# A nanobody against F13C5.5

The starting design is a nanobody that rests all three of its binding loops, CDR1, CDR2 and CDR3, on F13C5.5, an uncharacterized protein from Caenorhabditis elegans.

Starting design: QVQLQESGGGLVQPGGSLRLSCAASGFTFSDYWMSWVRQAPGKGLEVVSDISSGGGSTTYADSVKGRFTISRDNAKNTLYLQMNSLKPEDTAVYYCAKYGTSLWDYFDYRGPGTQVTVSS

Target, possibly one domain of the protein: EICPMDKHAICNTGHLSCTCSVSQEDEAPVPEISCNALIARDLETGNFPVVSVEFDLNNSAEALEEFPEDAFRDKISSSLRVDEEDVIVLRTSCVGTDDTLTIQFVILKKDTNSSALPFAIEDLIDAESIATRMKAMGHLSQIANLDVDTIEYTEELVDLEFEPSNLE

Folding the sequences together gives this model.
């Protein structure tokens, strides 16, 4: 509720790590997560299935300057019992408003020759199986301190048409 | 051909200890997470413990936490389970299992198992 004195000074200097304000206003400046500022990847892909995870940014307790991709990959890999290096984040995007972040990824099978896009489908762990396992896990409601809203899979990245009209 | 072979089971009194081993061959052992899974008489399978491919991360079922320790030696292609303070409830066939991909299961291979019996 009350900021430490040093954090108040940090907030007044525009530091992005500031998460509180002691101003009298309910609308005191608190850094807000902007989905568009979190877009980090938009890789050209082929026709292969991907896993899509949507995050609800409205409940984040922390301001973020960038998507914490390493924490995401670490959580996915540890939860699914695969190596972090095989979890490939392909795209980050925003749905409709600036409060929903979507992450698309694949997991490579070991001993593949997939060194560059587009990946061959036989070199990927089945995206439907990945999404199904993730939905069955009770501990994936939050990844990298972000609230998971939806976990799905698609046939290809082009098939992940984010429909802004669903938000209007 | 993937092969997993457990050993080290046997009969032990409550409060005793056993160390299970699993020899792995036919795949690059250091590339995969491994698991110990057990099946008690008349019960389904229970994942006892998991260990990451490099050994840096481990998980345990609540029923064994603090008593069991999973480890691996990637140079010897061997997975271990140190079981201390054994209870009659730990009586089961213990399986070494390799993680992989499947629409139905987490594991793509497991060994034939080793019997652990905890009894007076």
């Amino acid at each position: 509720e009350i900021c430490p004195m040093d954090k108040h000074a940090i907030c007044n200097t525009g530091h992005l790590s500031c998460t509180c304000s002691v101003s009298q206003e309910d609308e005191a400046p608190v850094p807000e997560i902007s989905c568009n500022a979190l877009i980090a990847r938009d890789l050209e892909t082929g026709n292969f299935p991907v896993v899509s995870v949507e995050f609800d940014l409205n409940n984040s307790a922390e301001a973020l300057e960038e998507f914490p991709e390493d924490a995401f990959r670490d959580k996915i890999s540890s939860s699914l019992r695969v190596d972090e290096e095989d979890v490939i984040v392909l795209r980050t995007s925003c749905v409709g408003t600036d409060d929903t972040l979507t992450i698309q990824f694949v997991i490579l099978k070991k001993d593949t020759n997939s060194s560059a896009l587009p990946f061959a489908i036989e070199d990927l762990i089945d995206a439907e199986s990945i999404a199904t396992r993730m939905k069955a896990m009770g501990h994936l409601s939050q990844i990298a301190n972000l609230d998971v809203d939806t976990i799905e899979y698609t046939e290809e990245l082009v098939d992940l048409e984010f429909e802004p009209s669903n938000l209007e | 051909q993937v092969q997993l072979q457990e050993s080290g089971g046997g009969l032990v009194q409550p409060g005793g200890s056993l160390r299970l081993s699993c020899a792995a061959s036919g795949f690059t052992f250091s590339d995969y997470w491994m698991s110990w899974v057990r099946q008690a008489p008349g019960k389904g399978l229970e994942v006892v413990s998991d260990i990451s491919s490099g050994g840096g991360s481990t998980t345990y079922a609540d029923s064994v936490k603090g008593r069991f320790t999973i480890s691996r030696d990637n140079a010897k292609n061997t997975l271990y389970l140190q079981m201390n303070s054994l209870k009659p409830e730990d009586t089961a066939v213990y399986y070494c299992a390799k993680y992989g991909t499947s629409l139905w299961d987490y594991f793509d291979y497991r060994g034939p198992g080793t019997q652990v019996t905890v009894s007076s």

Numbering runs sequentially along each chain, without an antibody scheme. Every structure here is computed, and every verdict on binding comes from a prediction, not a measurement.

The binder's Trp33, Asp50, Thr59 and Tyr99 gather around Arg81 in a target loop. Binder Ser53 hydrogen-bonds to target Asp83, binder Asp31 and Tyr32 lean on target Lys110, and binder Tyr106 meets Arg133 on a target helix. Each round changes the reference, meaning the best binder so far.

## Around the target's Arg81 loop

Round 1. What does T59E+W104L, in CDR2 and CDR3, do to the starting design?

Result: It scores above the start and becomes the reference. Binder Thr59 hydrogen-bonds to target Arg81, whereas Glu59 only grazes it. Binder Trp104 has no steady partner, but the smaller Leu104 settles against target Ser129. Leucine may fit this helix better, though neither change is tested alone.

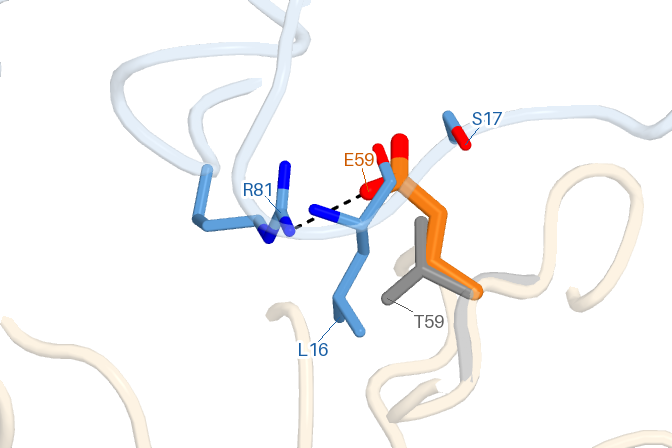
T59E near target Leu16, Ser17 and Arg81, with the old binder laid onto the new pose, the old side chain gray, the new one orange and target residues blue. These views use one predicted model apiece and draw its polar contacts as dashes; the text follows the consensus of the predictions, so the two can differ.

Round 2. How does W33T+D50Y+S53H, across CDR1 and CDR2, fare?

Result: It scores far below the reference and is dropped. In the reference, binder Trp33 covers target Ser78, Arg81 and Val82, binder Asp50 forms a salt bridge with that arginine, and binder Ser53 bonds to target Asp83. The variant cannot be placed reliably, so we can only infer that giving up these contacts together is costly.

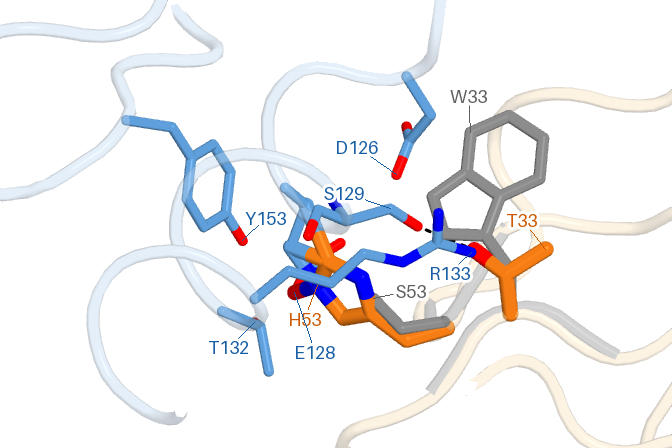
W33T+S53H, with the old binder laid onto the new pose, beside target residues including Glu128, Ser129 and Arg133.

Round 3. What about Y32R+D50I+E59F, in the same loops?

Result: This is expected to hurt greatly, and the reference stays. Binder Tyr32, which lies against target Lys110, becomes a positive residue, and both binder acids near target Arg81 turn hydrophobic. Poorer charge matching is plausible, but there is no dependable pose to confirm it.

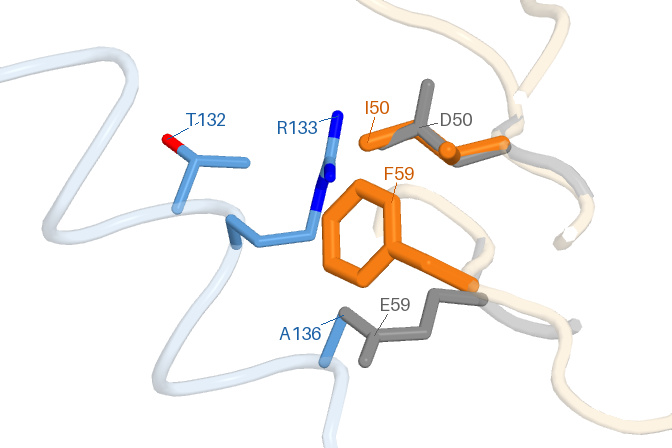
D50I+E59F, with the old binder overlaid on the new pose, beside target Thr132, Arg133 and Ala136.

## CDR3 and the target's hydrophobic patch

Round 4. What follows from rewriting CDR3 with T101Y+S102T+L103S+D105R+Y109S?

Result: The set is predicted to stabilize the complex and becomes the reference. The pose shifts. Where binder Thr101 touches target Lys109, Tyr101 reaches target Val82, Asp86, Lys110 and Ile125, hydrogen-bonding to Asp86 and the backbone of Asp83. A ring with a polar tip suits such mixed surroundings. Binder Arg105, replacing an unengaged aspartate, bonds to the target backbone at Ser79 and Leu80, despite lying against the like-charged Arg81.

Shortening binder Leu103 gives up target Leu80, Ile125, Ile130 and Arg133, but binder Leu104 takes over the hydrophobic part of that patch. Binder Thr102, Ser103 and Ser109 make no lasting contact. The credit belongs to the whole set.

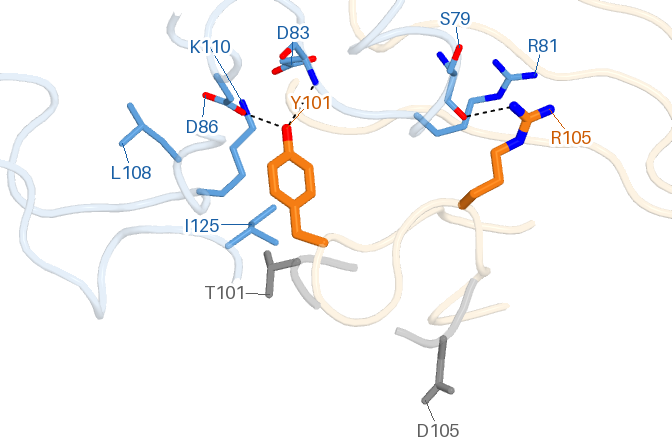
T101Y+D105R among target residues including Ser79, Arg81, Asp83, Asp86 and Ile125.

Round 5. What happens with a tryptophan in each loop, D31W+D50W+R105W?

Result: It is predicted to destabilize the complex severely and is discarded. Binder Trp31 removes an acid from beside target Asp83 and Asp111, but binder Trp50 cannot keep the salt bridge to target Arg81. Binder Trp105 loses the arginine's backbone bonds and occupies target Leu80, Ile125 and Ile130, which binder Leu104 vacates. The added bulk seems to duplicate existing packing at the price of polar bonds.

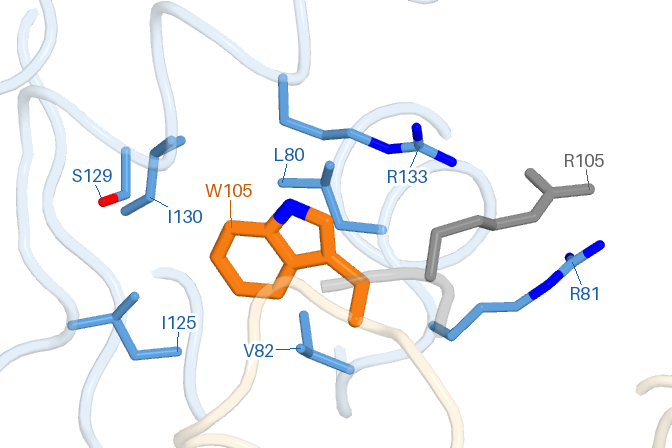
R105W with target residues including Leu80, Val82, Ile125 and Ile130.

## CDR2 and the first half of CDR3

Round 6. Where does S57K+E59D+S103E land?

Result: It scores level with the reference and is not kept. Unlike the serine it replaces, binder Lys57 engages the target, forming salt bridges with Asp74 and Glu84. Binder Asp59 preserves the bridge to target Arg81 that Glu59 makes in the current reference, and binder Glu103 finds no partner. Binder Leu104 and Arg105 lose some contact, perhaps offsetting the gain.

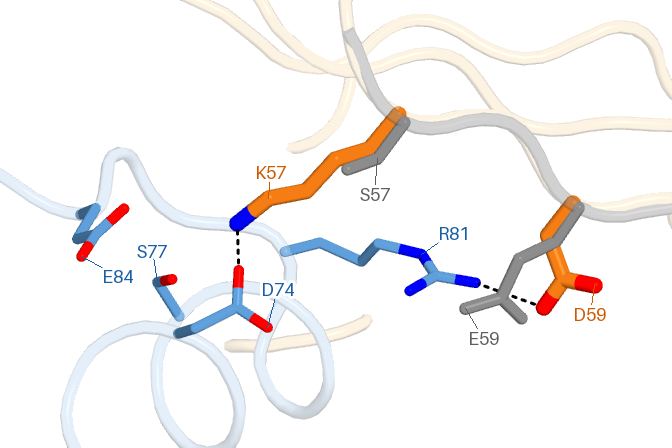
S57K+E59D with target Asp74, Ser77, Arg81 and Glu84.

Round 7. Does E59T+T102D, trading an acid in CDR2 for one in CDR3, matter?

Result: It is expected to make little difference, so the reference stands. Binder Thr59 gives up the salt bridge to target Arg81, while binder Asp102 gains contact with target Lys109. These effects may cancel, or both may be small.

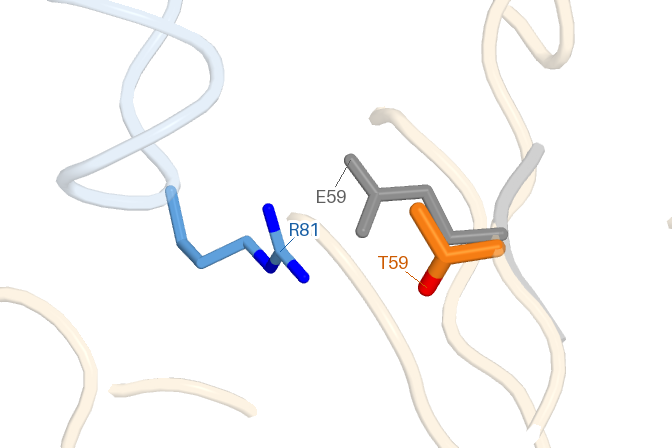
E59T beside target Arg81.

Round 8. How do the aromatic changes S53Y+E59Y+Y99W+Y101H compare?

Result: They score far below the reference and are set aside. They replace binder Ser53, which bonds to target Asp83, binder Glu59 and Tyr99, which hold target Arg81, and the well-connected binder Tyr101. No trustworthy pose emerges, so crowding and lost hydrogen bonds remain guesses.

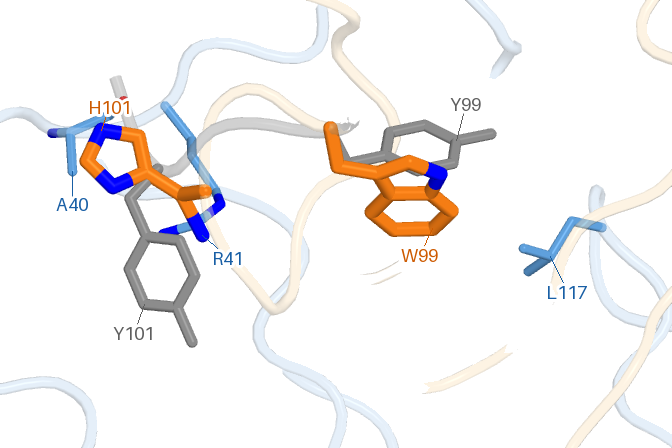
Y99W+Y101H, with the old binder superimposed on the new pose, near target Ala40, Arg41 and Leu117.

Round 9. What if both replacements are uncharged, as in E59T+T102N?

Result: Predicted stability is about the same, and the pair is not carried forward. Binder Thr59 again only brushes target Arg81, and binder Asn102 skims target Lys109 and Ile125. The salt bridge from position 59 looks dispensable.

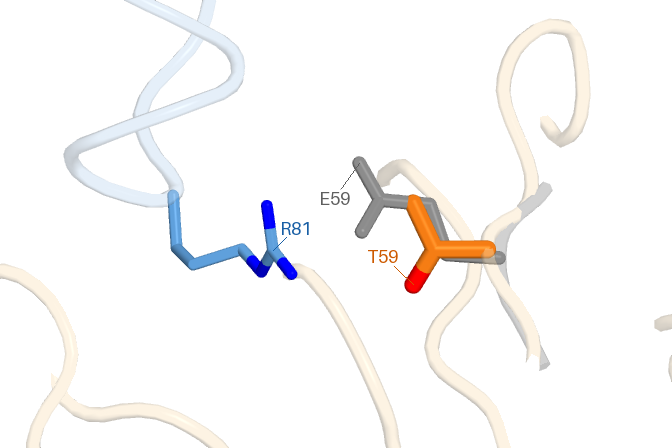
E59T with target Arg81.

Round 10. What comes of G54R+S57K+E59D+T102D?

Result: It scores slightly above the reference and replaces it. Binder positions 54, 57 and 102 all go from idle to engaged: Arg54 forms a salt bridge with target Glu85, Lys57 pairs with target Asp74 and Glu84, and Asp102 rests on target Lys109. Binder Asp59 keeps the bridge to target Arg81.

Positive side chains suit this acidic stretch of the target. G54R is the only change not already seen in a level round, but the combination is also new, so the small gain cannot be assigned to it alone.

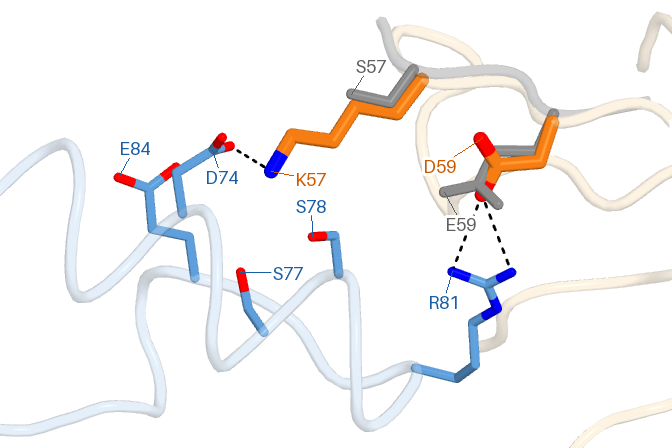
S57K+E59D with target Asp74, Ser77, Ser78, Arg81 and Glu84.

## The base of CDR3 and the target's Arg133 helix

Round 11. What does K98R+S109Y do at the two ends of CDR3?

Result: It scores about even with the reference, which stays. Neither binder position holds the target before or after, which probably explains the indifference.

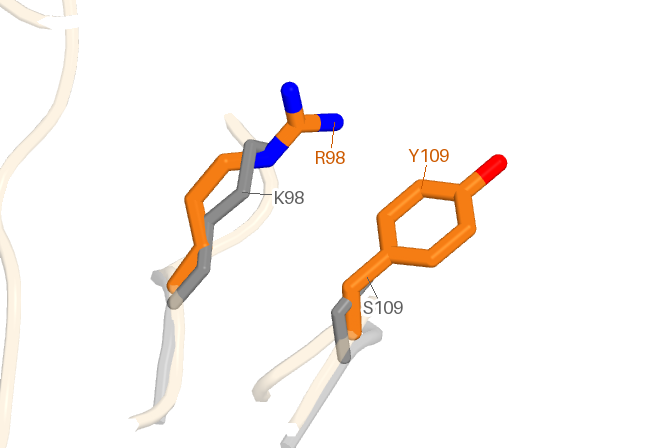
K98R+S109Y, with no target residue close enough to be drawn.

Round 12. How does the complex respond to D59T+Y106A?

Result: The pair is expected neither to help nor to hurt, and is not adopted. Binder Thr59 loses the bridge to target Arg81. Binder Tyr106 lies against target Arg133 and hydrogen-bonds to it, while Ala106 hardly reaches it. A new bond from the backbone of binder Arg105 to target Arg133 may compensate.

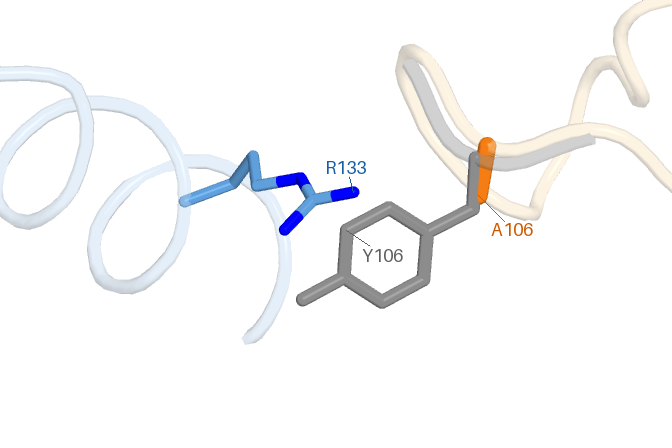
Y106A beside target Arg133.

Round 13. And what of D59E+S103N+Y106E?

Result: Predicted stability barely moves, and the reference holds. Binder Glu106 forms a salt bridge with target Arg133 in place of tyrosine's hydrogen bond, while binder Asn103, like the serine, just grazes that arginine. Either acid at binder position 59 pairs with target Arg81. An added salt bridge need not improve a design, perhaps because charged groups must shed water to pair.

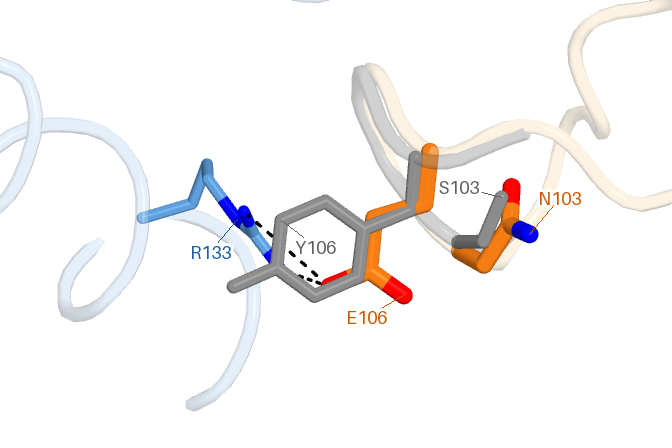
S103N+Y106E beside target Arg133.

Round 14. Where does D59T+R105K+Y106Q leave the design?

Result: It scores below the reference and is dropped. Binder Thr59 trades the salt bridge to target Arg81 for a hydrogen bond, and binder Gln106 keeps tyrosine's contacts with target Arg133. Binder Lys105 retains most of arginine's contacts but loses the bond to the backbone of target Ser79, and binder Asp102 parts from target Lys109. Since D59T and other replacements of binder Tyr106 are tolerated in earlier rounds, R105K is the likeliest cause, though it is not isolated.

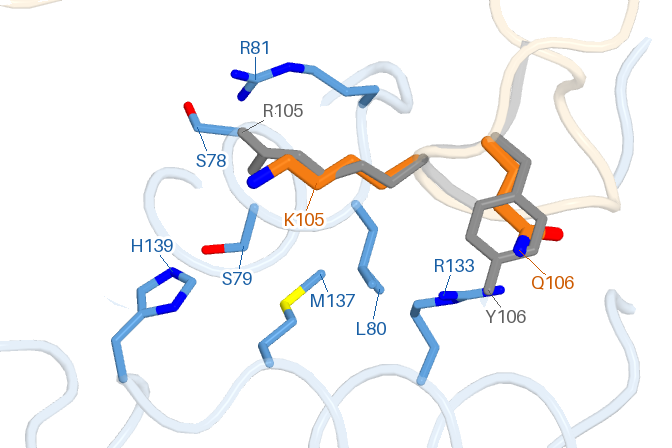
R105K+Y106Q with target residues including Ser79, Leu80, Arg81, Arg133 and Met137.

## The whole interface

The best design is the reference from round 10, which also carries rounds 1 and 4 forward. It scores far above the start, and its interface is predicted with confidence.

Final design: QVQLQESGGGLVQPGGSLRLSCAASGFTFSDYWMSWVRQAPGKGLEVVSDISSRGGKTDYADSVKGRFTISRDNAKNTLYLQMNSLKPEDTAVYYCAKYGYDSLRYFDSRGPGTQVTVSS

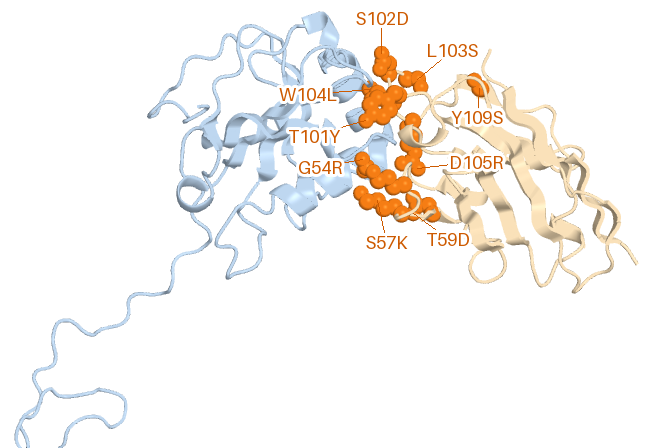
The whole final complex, with the target pale blue, the binder pale orange and side chains that differ from the start as orange spheres.

The predictions favor a binder that surrounds target Arg81 with aromatic Trp33 and Tyr99 and acidic Asp50, while small, polar Ser53 meets target Asp83. In the binder's CDR3, they favor Tyr101 for both packing and hydrogen bonds, Leu104 for the hydrophobic patch, and Arg105 for bonds to the target backbone. Positive side chains at binder positions 54 and 57, facing target acids, accompany a slight further gain.

Binder position 59 accepts threonine or either acid, and positions 98, 102, 103, 106 and 109 also allow some variety. What to avoid, judging from combined changes, is replacing binder Asp50 with a hydrophobic or aromatic residue, shrinking Trp33, crowding the target's Arg81 loop with new rings, or giving up the hydrogen bonds of binder Tyr101 and Arg105.